# A nanobody against a CdiI immunity protein

The starting design is a 119-residue nanobody that sits against its target, a CdiI immunity protein domain-containing protein from Burkholderiaceae, using its framework as well as its three CDR loops.

Target sequence: MNYGTYDNLEQLLMGRFHEDYSIYGNSIPELVHSYNMTPDERAAMLDEITRFELVNSDCLDIAFESLFGCDCDPTLWGHTTASFLDELKHLLRE

Starting design: EVQLLESGGGEVQPGGSLRLSCAASGFTDSTDPASWYRQAPGKQREWVSHISSSGKLGYAESVKGRFTISRDNAKNTLYLQMSSLRAEDTAVYYCARKDPVGGRNIKVWGQGTLVTVKP

Folding the sequences together gives this model.
């Protein structure tokens, strides 16, 4: 898969959901809010998540694990991949 | 075997500059996403900077305008140019990079290089 397609999402996950995430907070809203985004970056990330879901609609869990599993495991946050991505989109639309 | 090796750390006065290098070996794609982290004594690692496979750059707010990430794909080397250094920049700096193995990414870390900004 092409890493460049999901640049903003990747940067968020690498930068805030890595093994030492608790320096930034202990909840998904805290982690996301600690990450400064311009309005353009926010819109780009929403677009990236939507495209990722469309492209991988039949294989969402496997595709997420393949690209981002080394940074983020949604089950540690009490989520499925789908619900985790929904939570991110919700926060980005605030 | 994939390996990352940081270099360029050392002692510097406040306001000084250093350039860190992270040489990669064994990786099959020189454009894999790569980043710098740092860990000050007694603290957890914090993200510093990122460069995506397409070349998009990201910086932590604390280093914006002072640090520049870049890479030389021909040399398979990631750089961090640090300027206007402050005491709070003292840390062990680590590079990290994704390595696709069997269709999934594995995160690989270097051993770190120490940067000390003397008072």
């Amino acid at each position: 898969m092409n890493y460049g397609t999901y640049d903003n999402l990747e940067q968020l996950l690498m930068g805030r959901f890595h093994e030492d995430y608790s320096i930034y907070g202990n909840s998904i809203p805290e982690l996301v809010h600690s990450y400064n985004m311009t309005p353009d970056e926010r819109a780009a990330m929403l677009d990236e998540i939507t495209r990722f879901e469309l492209v991988n609609s039949d294989c969402l869990d496997i595709a997420f694990e393949s690209l981002f599993g080394c940074d983020c495991d949604p089950t540690l946050w009490g989520h499925t991949t789908a619900s985790f991505l929904d939570e991110l989109k919700h926060l980005l639309r605030e | 075997e994939v390996q990352l090796l940081e270099s360029g750390g050392g002692e510097v006065q406040p306001g000084g500059s250093l350039r860190l290098s992270c040489a990669a070996s064994g990786f099959t794609d020189s454009t894999d996403p790569a980043s710098w982290y740092r860990q000050a004594p007694g603290k957890q690692r914090e993200w510093v900077s990122h460069i995506s496979s397409s070349g998009k750059l990201g910086y932590a707010e604390s280093v914006k305008g002072r640090f520049t990430i870049s890479r030389d794909n021909a040399k398979n080397t990631l750089y961090l140019q640090m300027s206007s250094l402050r005491a709070e920049d003292t840390a062990v700096y680590y590079c990290a990079r994704k390595d696709p193995v069997g269709g999934r990414n594995i995160k690989v870390w270097g051993q770190g290089t120490l940067v000390t900004v003397k008072p």

Numbering is sequential along each chain, not by an antibody scheme. The binder's CDR1 and CDR2 face the helical target residues Asp7, Glu10, Gln11 and Met14, while CDR3 reaches the stretch from Ser66 to Asp71. The framework lies over the target's His18, Asp20 and their neighbors.

All structures and outcomes are computed rather than measured, with each effect drawn from a comparison of predicted interfaces. Each step makes replacements in the parent sequence, the best binder so far.

## CDR3 and the neighboring loops

Problem 1. Does the variant with S53L, G58H and K98V show enhanced predicted affinity over the parent sequence?

Solution. No, predicted affinity is greatly diminished. In the parent, Lys98 forms salt bridges with target Glu10 and Asp71, Ser53 meets target Tyr3 and Gly4, and Gly58 grazes target Gln11. The variant cannot be placed reliably. Losing a positive charge between two acids is a plausible cause, but the replacements are not separated here.

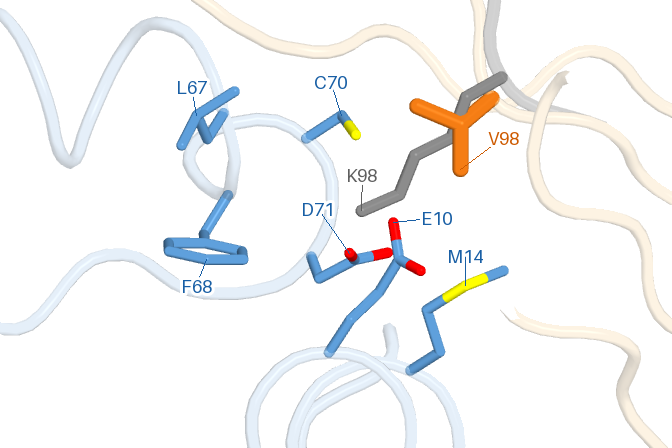
K98V overlaid on the parent's pose near target Glu10 and Asp71, with the old side chain gray, the new one orange and target residues blue. These views use one predicted model apiece and draw its polar contacts as dashes; the discussion ignores those that don't recur across predictions.

Problem 2. Is the combination of P33S, D99N and N105T predicted to improve on the parent sequence?

Solution. No, it is roughly equal and is not kept. Binder Ser33 hydrogen-bonds to target Glu10, where proline only rested. Binder Thr105 keeps the backbone pairing with target Ser66 and trades a bond to Leu67 for contacts with Tyr3, Ser66 and Cys70. Binder position 99 makes no steady contact either way. Lost packing by binder Ser52 and Arg104 may offset the gains.

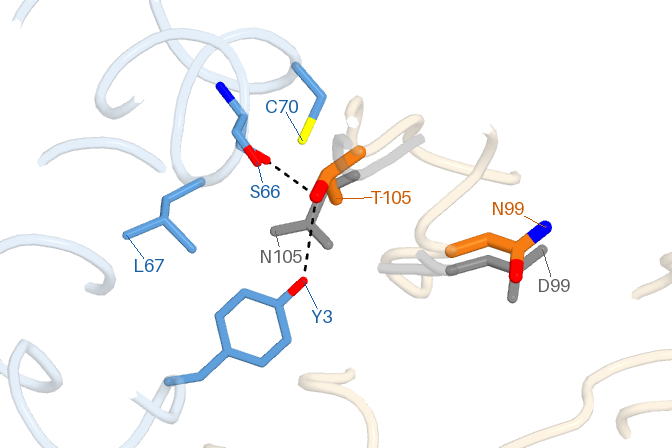
N105T and D99N, with target Tyr3, Ser66, Leu67 and Cys70.

Problem 3. Weaker or stronger in prediction: the binder with D32K, S54N and K98N?

Solution. Predicted binding is much weaker, with no dependable pose. Binder Asp32 has no steady contact to lose, but Ser54 hydrogen-bonds to target Asp7, and a neutral asparagine cannot reproduce the salt bridges of Lys98. Either change could contribute.

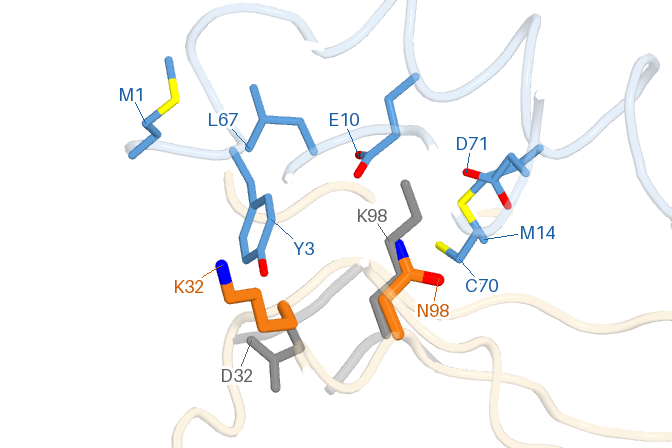
K98N and D32K overlaid on the parent's pose, with target Tyr3, Glu10 and Asp71.

Problem 4. If we make K98N alone, do we lose predicted affinity?

Solution. Yes, computed affinity falls sharply, and this replacement is enough to leave the pose uncertain. Binder Lys98 lies along target Met14 and Cys70, bridges Glu10 and Asp71, and hydrogen-bonds to the Leu67 backbone. Asparagine probably lacks both the reach and the charge for this acidic site.

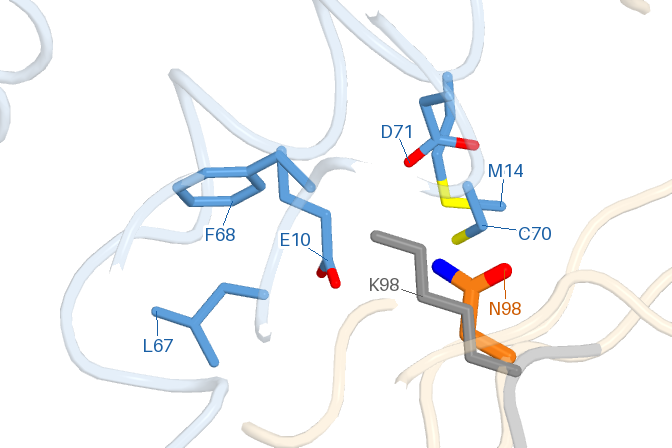
K98N overlaid on the parent's pose, among target Glu10, Met14, Cys70 and Asp71.

Problem 5. Would I106V be expected to raise or lower binding?

Solution. Neither; predicted binding is about the same, and the parent stays. Binder Ile106 only brushes target Cys70, as does valine, so trimming one carbon appears to cost little.

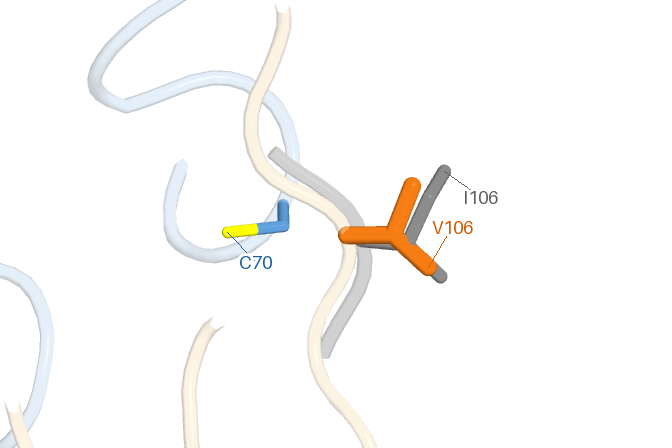
I106V beside target Cys70.

Problem 6. Do S52K, S54T and N105V together enhance modelled affinity?

Solution. No, modelled affinity is far lower, and no clear pose emerges. The parent's Ser52 and Ser54 both hydrogen-bond to target Asp7, while its Asn105 bonds to the backbone of target Ser66 and Leu67. Lysine may be too long for a site suited to a small hydroxyl, and valine offers no side-chain hydrogen bond, but neither is tested alone.

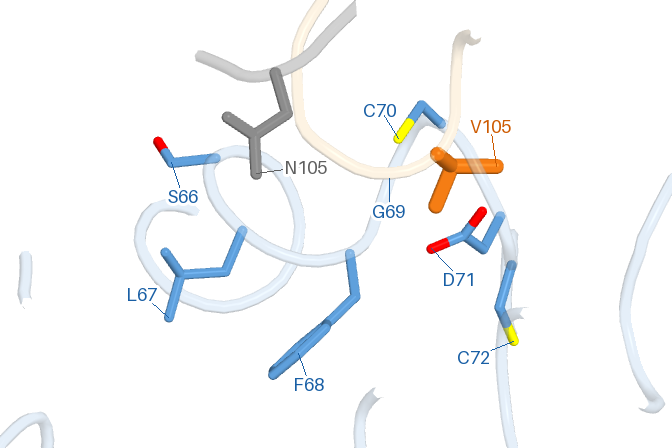
N105V overlaid on the parent's pose, near target Ser66, Leu67 and Cys70.

## Around the target's Asp7 to Met14 helix

Problem 7. Is D32N predicted to be an improvement on the parent sequence?

Solution. Yes, it is a predicted improvement, and D32N is carried forward. Neither aspartate nor asparagine at binder position 32 touches the target steadily, so the contacts do not explain the gain. Removing a negative charge might ease repulsion from this acidic target.

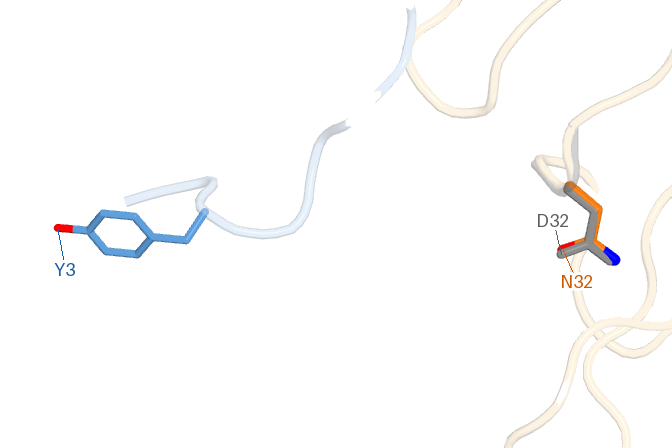
D32N, with target Tyr3.

Problem 8. Is the binder with H50L, K98R and I106V modelled as weaker or stronger?

Solution. It is modelled as far weaker and has no trustworthy placement. Binder His50 rests against target Gln11 and Met14 in the parent. Leucine removes its polar ring, while arginine keeps the charge of binder Lys98 but changes its shape. Since I106V alone makes little difference, those two are the likelier causes.

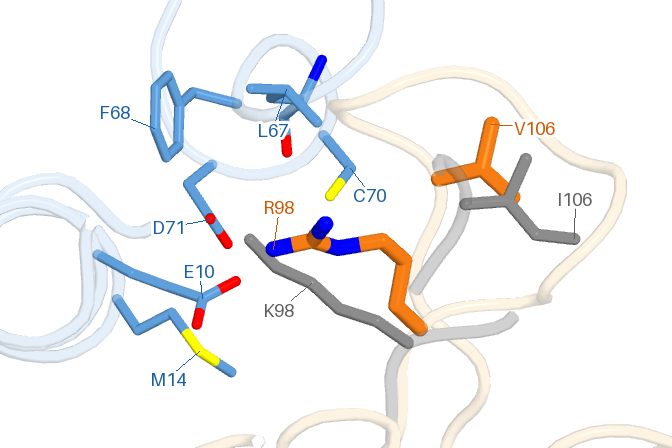
K98R and I106V overlaid on the parent's pose, with target Glu10, Cys70 and Asp71.

Problem 9. If we make P33S, H50Y and S53I, do we lose computed affinity?

Solution. No, we gain a great deal of predicted affinity, and all three join the parent sequence. Binder Tyr50 keeps histidine's packing against target Gln11 and Met14, extends it to Glu10, and hydrogen-bonds to Glu10 and the Asp7 backbone. Binder Ser33 also bonds to target Glu10, while Ile53 has no steady contact where serine skimmed target Asp7.

Elsewhere, binder Arg45 gains a backbone hydrogen bond to target Asp20, and binder Lys56 loses contact with target Asn8 and Glu41. Tyrosine's longer, hydroxyl-tipped side chain is an attractive explanation, although the gain belongs to the group.

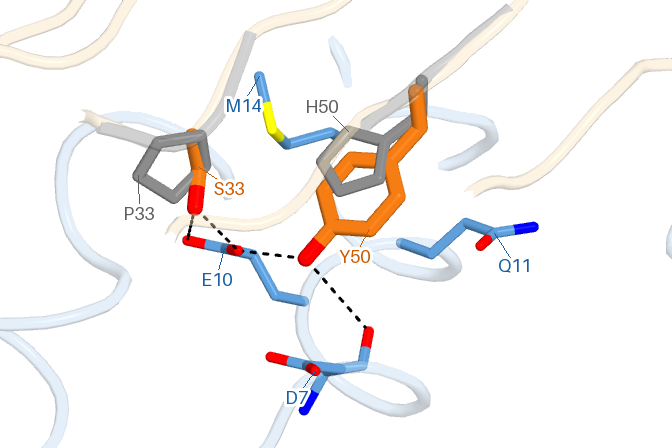
H50Y and P33S, with target Asp7, Glu10, Gln11 and Met14.

Problem 10. Would S35G, S52G and G103I be expected to raise or lower binding?

Solution. They are expected to lower it greatly, leaving the pose unresolved. Binder Ser35 and Gly103 only graze target Met14 and Ser66, respectively, whereas binder Ser52 hydrogen-bonds to target Asp7. Losing that hydroxyl, loosening the chain with new glycines or crowding CDR3 with isoleucine could each play a part.

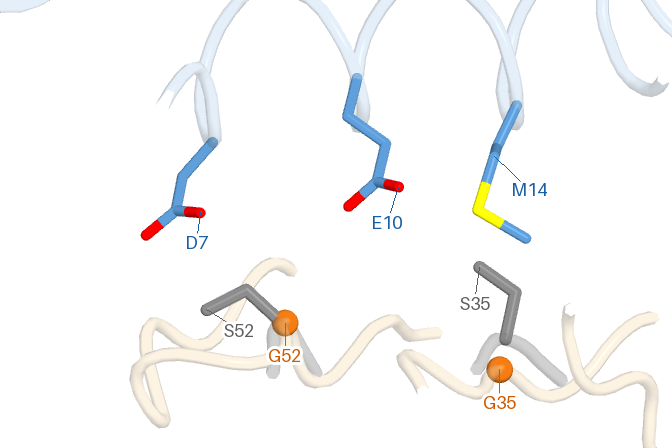
S52G and S35G overlaid on the parent's pose, with target Asp7, Glu10 and Met14.

Problem 11. Does the variant with S33P, Y50H and D99Y show enhanced predicted affinity?

Solution. No, predicted affinity is greatly diminished. The reversions remove the binder hydroxyls that bond to target Glu10, while binder Asp99 has no steady partner. That may explain a decline, but not why the pose becomes unreliable, since earlier parents also carry Pro33 and His50.

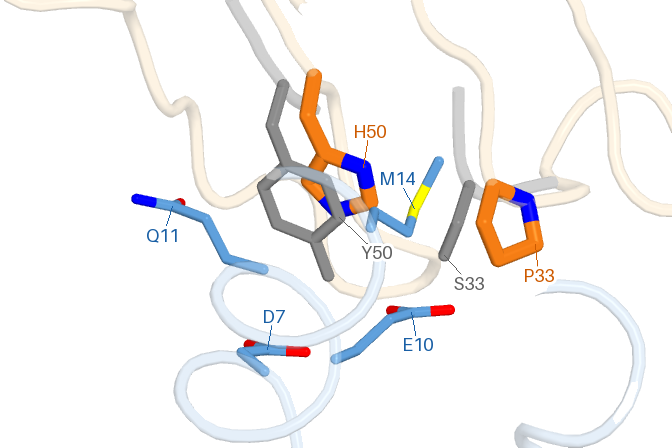
Y50H and S33P, with target Asp7, Glu10, Gln11 and Met14.

Problem 12. Are Y50Q, K56H and K98H predicted to improve the binder?

Solution. No, they are a large predicted setback, without a settled pose. Glutamine lacks the ring that binder Tyr50 lays against the target helix, and binder Lys56, which rests on target Asp7, is shortened. A mostly neutral histidine at binder position 98 is also unlikely to bridge target Glu10 and Asp71.

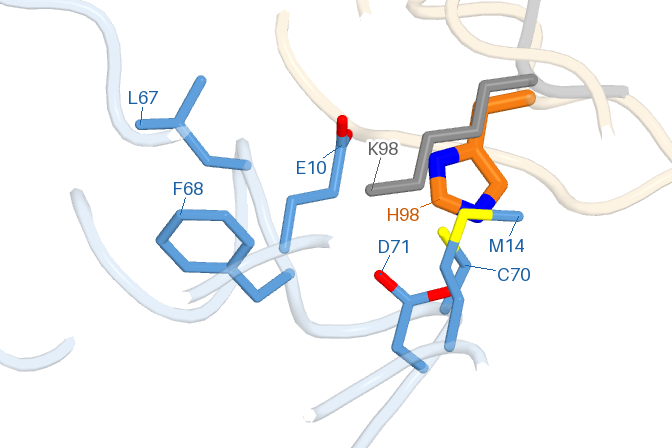
K98H overlaid on the parent's pose, with target Glu10, Met14 and Asp71.

## CDR3 and the target's Glu65 to Asp71 stretch

Problem 13. Weaker or stronger in prediction: the binder with K98R alone?

Solution. Predicted binding is much weaker, and the binder cannot be positioned with confidence. Positive charge alone is therefore not enough. Arginine's broad, flat tip probably fits poorly where lysine's compact amino group meets target Glu10, Asp71 and the Leu67 backbone.

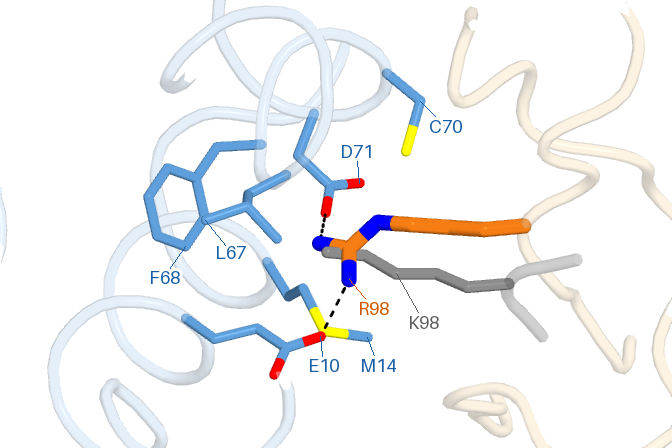
K98R among target Glu10, Met14, Leu67 and Asp71.

Problem 14. If we make K98R, R104K and N105M, do we lose modelled affinity?

Solution. Yes, modelled affinity falls steeply, and the new contacts cannot be read reliably. In this parent, Arg104 forms a salt bridge with target Glu65, and Asn105 bonds to the backbone of target Ser66 and Leu67. K98R is sufficient for a large loss, so little can be concluded about the other two replacements.

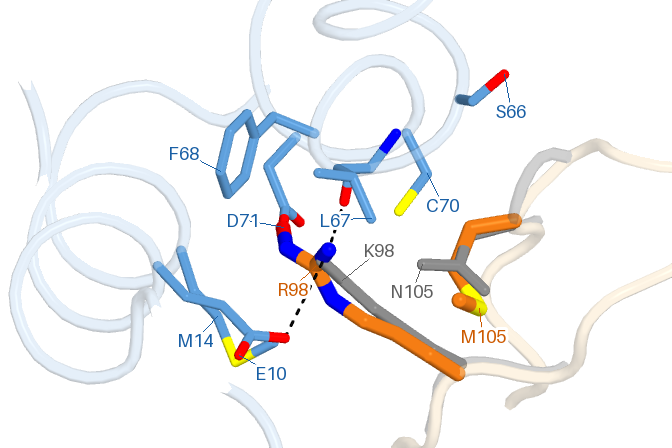
K98R and N105M, with target Glu10, Ser66, Leu67 and Asp71.

Problem 15. In the present parent sequence, would I106V be expected to raise or lower binding?

Solution. Neither; binding is expected to stay about level, and isoleucine is retained. As in step 5, either side chain only skims target Cys70, which suggests a peripheral position.

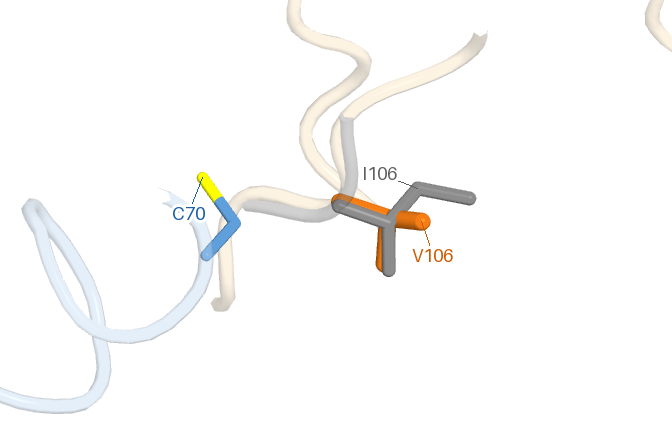
I106V next to target Cys70.

## CDR2 and the edges of the interface

Problem 16. Do Y50S, K56H and Y59H enhance computed affinity?

Solution. No, computed affinity is far lower, with no convincing pose. Serine retains a hydroxyl but is probably too short to reach target Asp7 and Glu10, or to cover Gln11 and Met14, as binder Tyr50 does. Replacing binder Lys56, against target Asp7, or binder Tyr59, lightly touching target Gln11, may add to the loss.

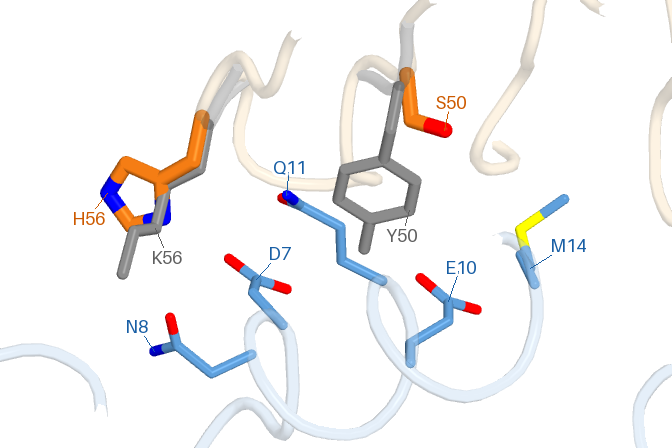
Y50S and K56H overlaid on the parent's pose, with target Asp7, Glu10 and Gln11.

Problem 17. Is D99Y alone predicted to be an improvement?

Solution. No, it is predicted to be roughly equal and is not adopted. Neither side chain holds a steady target contact, although neighboring binder Lys98 gains packing against target Asp71. This points toward the two reversions as the likelier source of the loss in step 11.

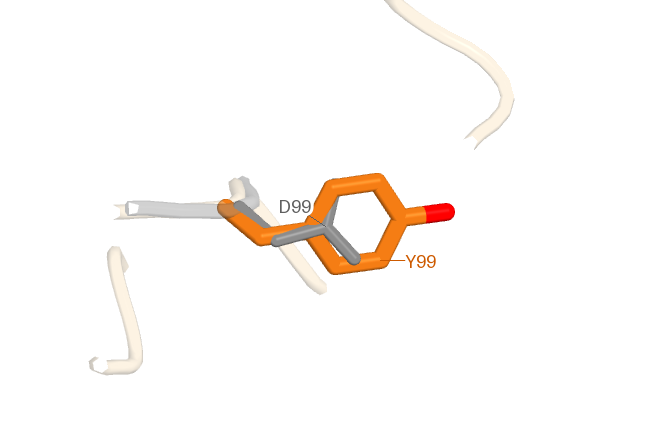
D99Y, with no target residue close enough to be drawn.

Problem 18. Is the binder with Y50S, K56Y and R104H predicted to be weaker or stronger?

Solution. It is predicted to be far weaker, and its placement is uncertain. The binder gives up the Tyr50 ring against the target helix, a lysine beside target Asp7 and the arginine paired with target Glu65. Lost packing and lost positive charge could both matter on this acidic surface.

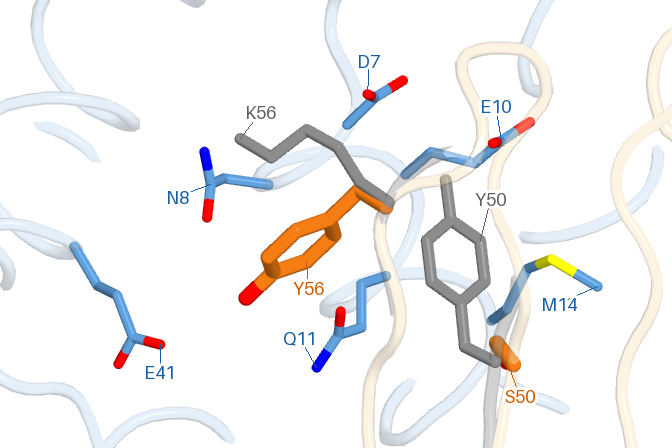
K56Y and Y50S overlaid on the parent's pose, with target Asp7, Glu10, Gln11 and Glu41.

Problem 19. If we make T31S, Y50H and I106V, do we lose predicted affinity?

Solution. Yes, predicted affinity falls a long way. Binder His50 still rests on target Gln11 and Met14 but lacks tyrosine's hydrogen bonds to Asp7 and Glu10. Binder Lys98 loses its bond to target Leu67, and binder Arg45 its backbone bond to target Asp20, although binder Lys56 regains its salt bridge with target Glu41.

Binder position 31 makes no steady contact before or after, and position 106 loses only a faint touch on target Cys70. Y50H is thus the likeliest cause, though it is not isolated.

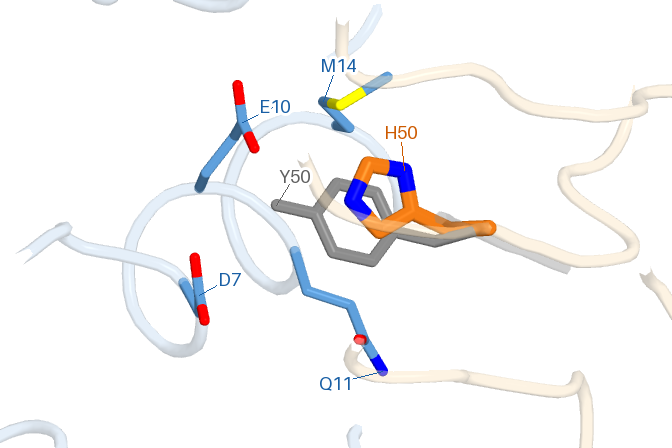
Y50H, with target Asp7, Glu10, Gln11 and Met14.

## The whole interface

The best design comes from step 9. It carries D32N, P33S, H50Y and S53I, has a confidently modelled interface, and is predicted to bind far better than the starting design.

Final design: EVQLLESGGGEVQPGGSLRLSCAASGFTDSTNSASWYRQAPGKQREWVSYISISGKLGYAESVKGRFTISRDNAKNTLYLQMSSLRAEDTAVYYCARKDPVGGRNIKVWGQGTLVTVKP

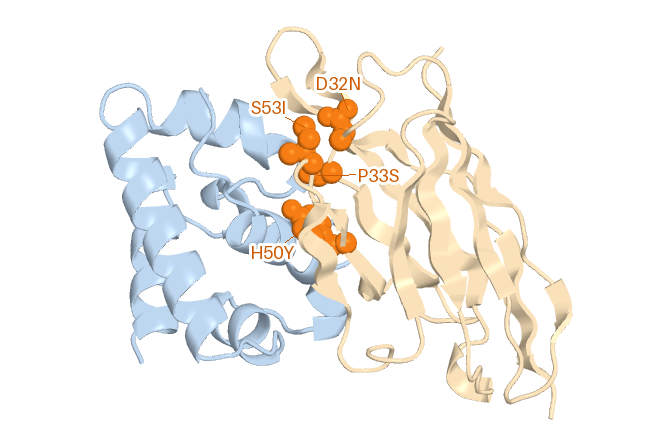
The final complex, with the target pale blue, the binder pale orange and the side chains that differ from the start as orange spheres.

The predictions favor lysine at binder position 98, reaching between target Glu10 and Asp71, where neither asparagine nor arginine substitutes. They also favor tyrosine at binder position 50, covering the target helix and sharing Glu10 with binder Ser33, though that evidence comes from combined replacements. At binder position 32, neutral asparagine is preferred to aspartate.

Around this core, the favored design keeps small hydroxyls at binder positions 52 and 54 for target Asp7. Its Asn105 bonds to the target backbone, and its positive Arg104 and Lys107 pair with target Glu65 and Asp71, respectively. Framework residues Tyr37, Gln44, Arg45 and Trp47 complete the interface but are never varied.

Binder positions 99 and 106 tolerate the single replacements tried, without predicted benefit. The changes to avoid, according to the predictions, are replacing Lys98, shortening Tyr50 and, less certainly, disturbing the serines that face target Asp7.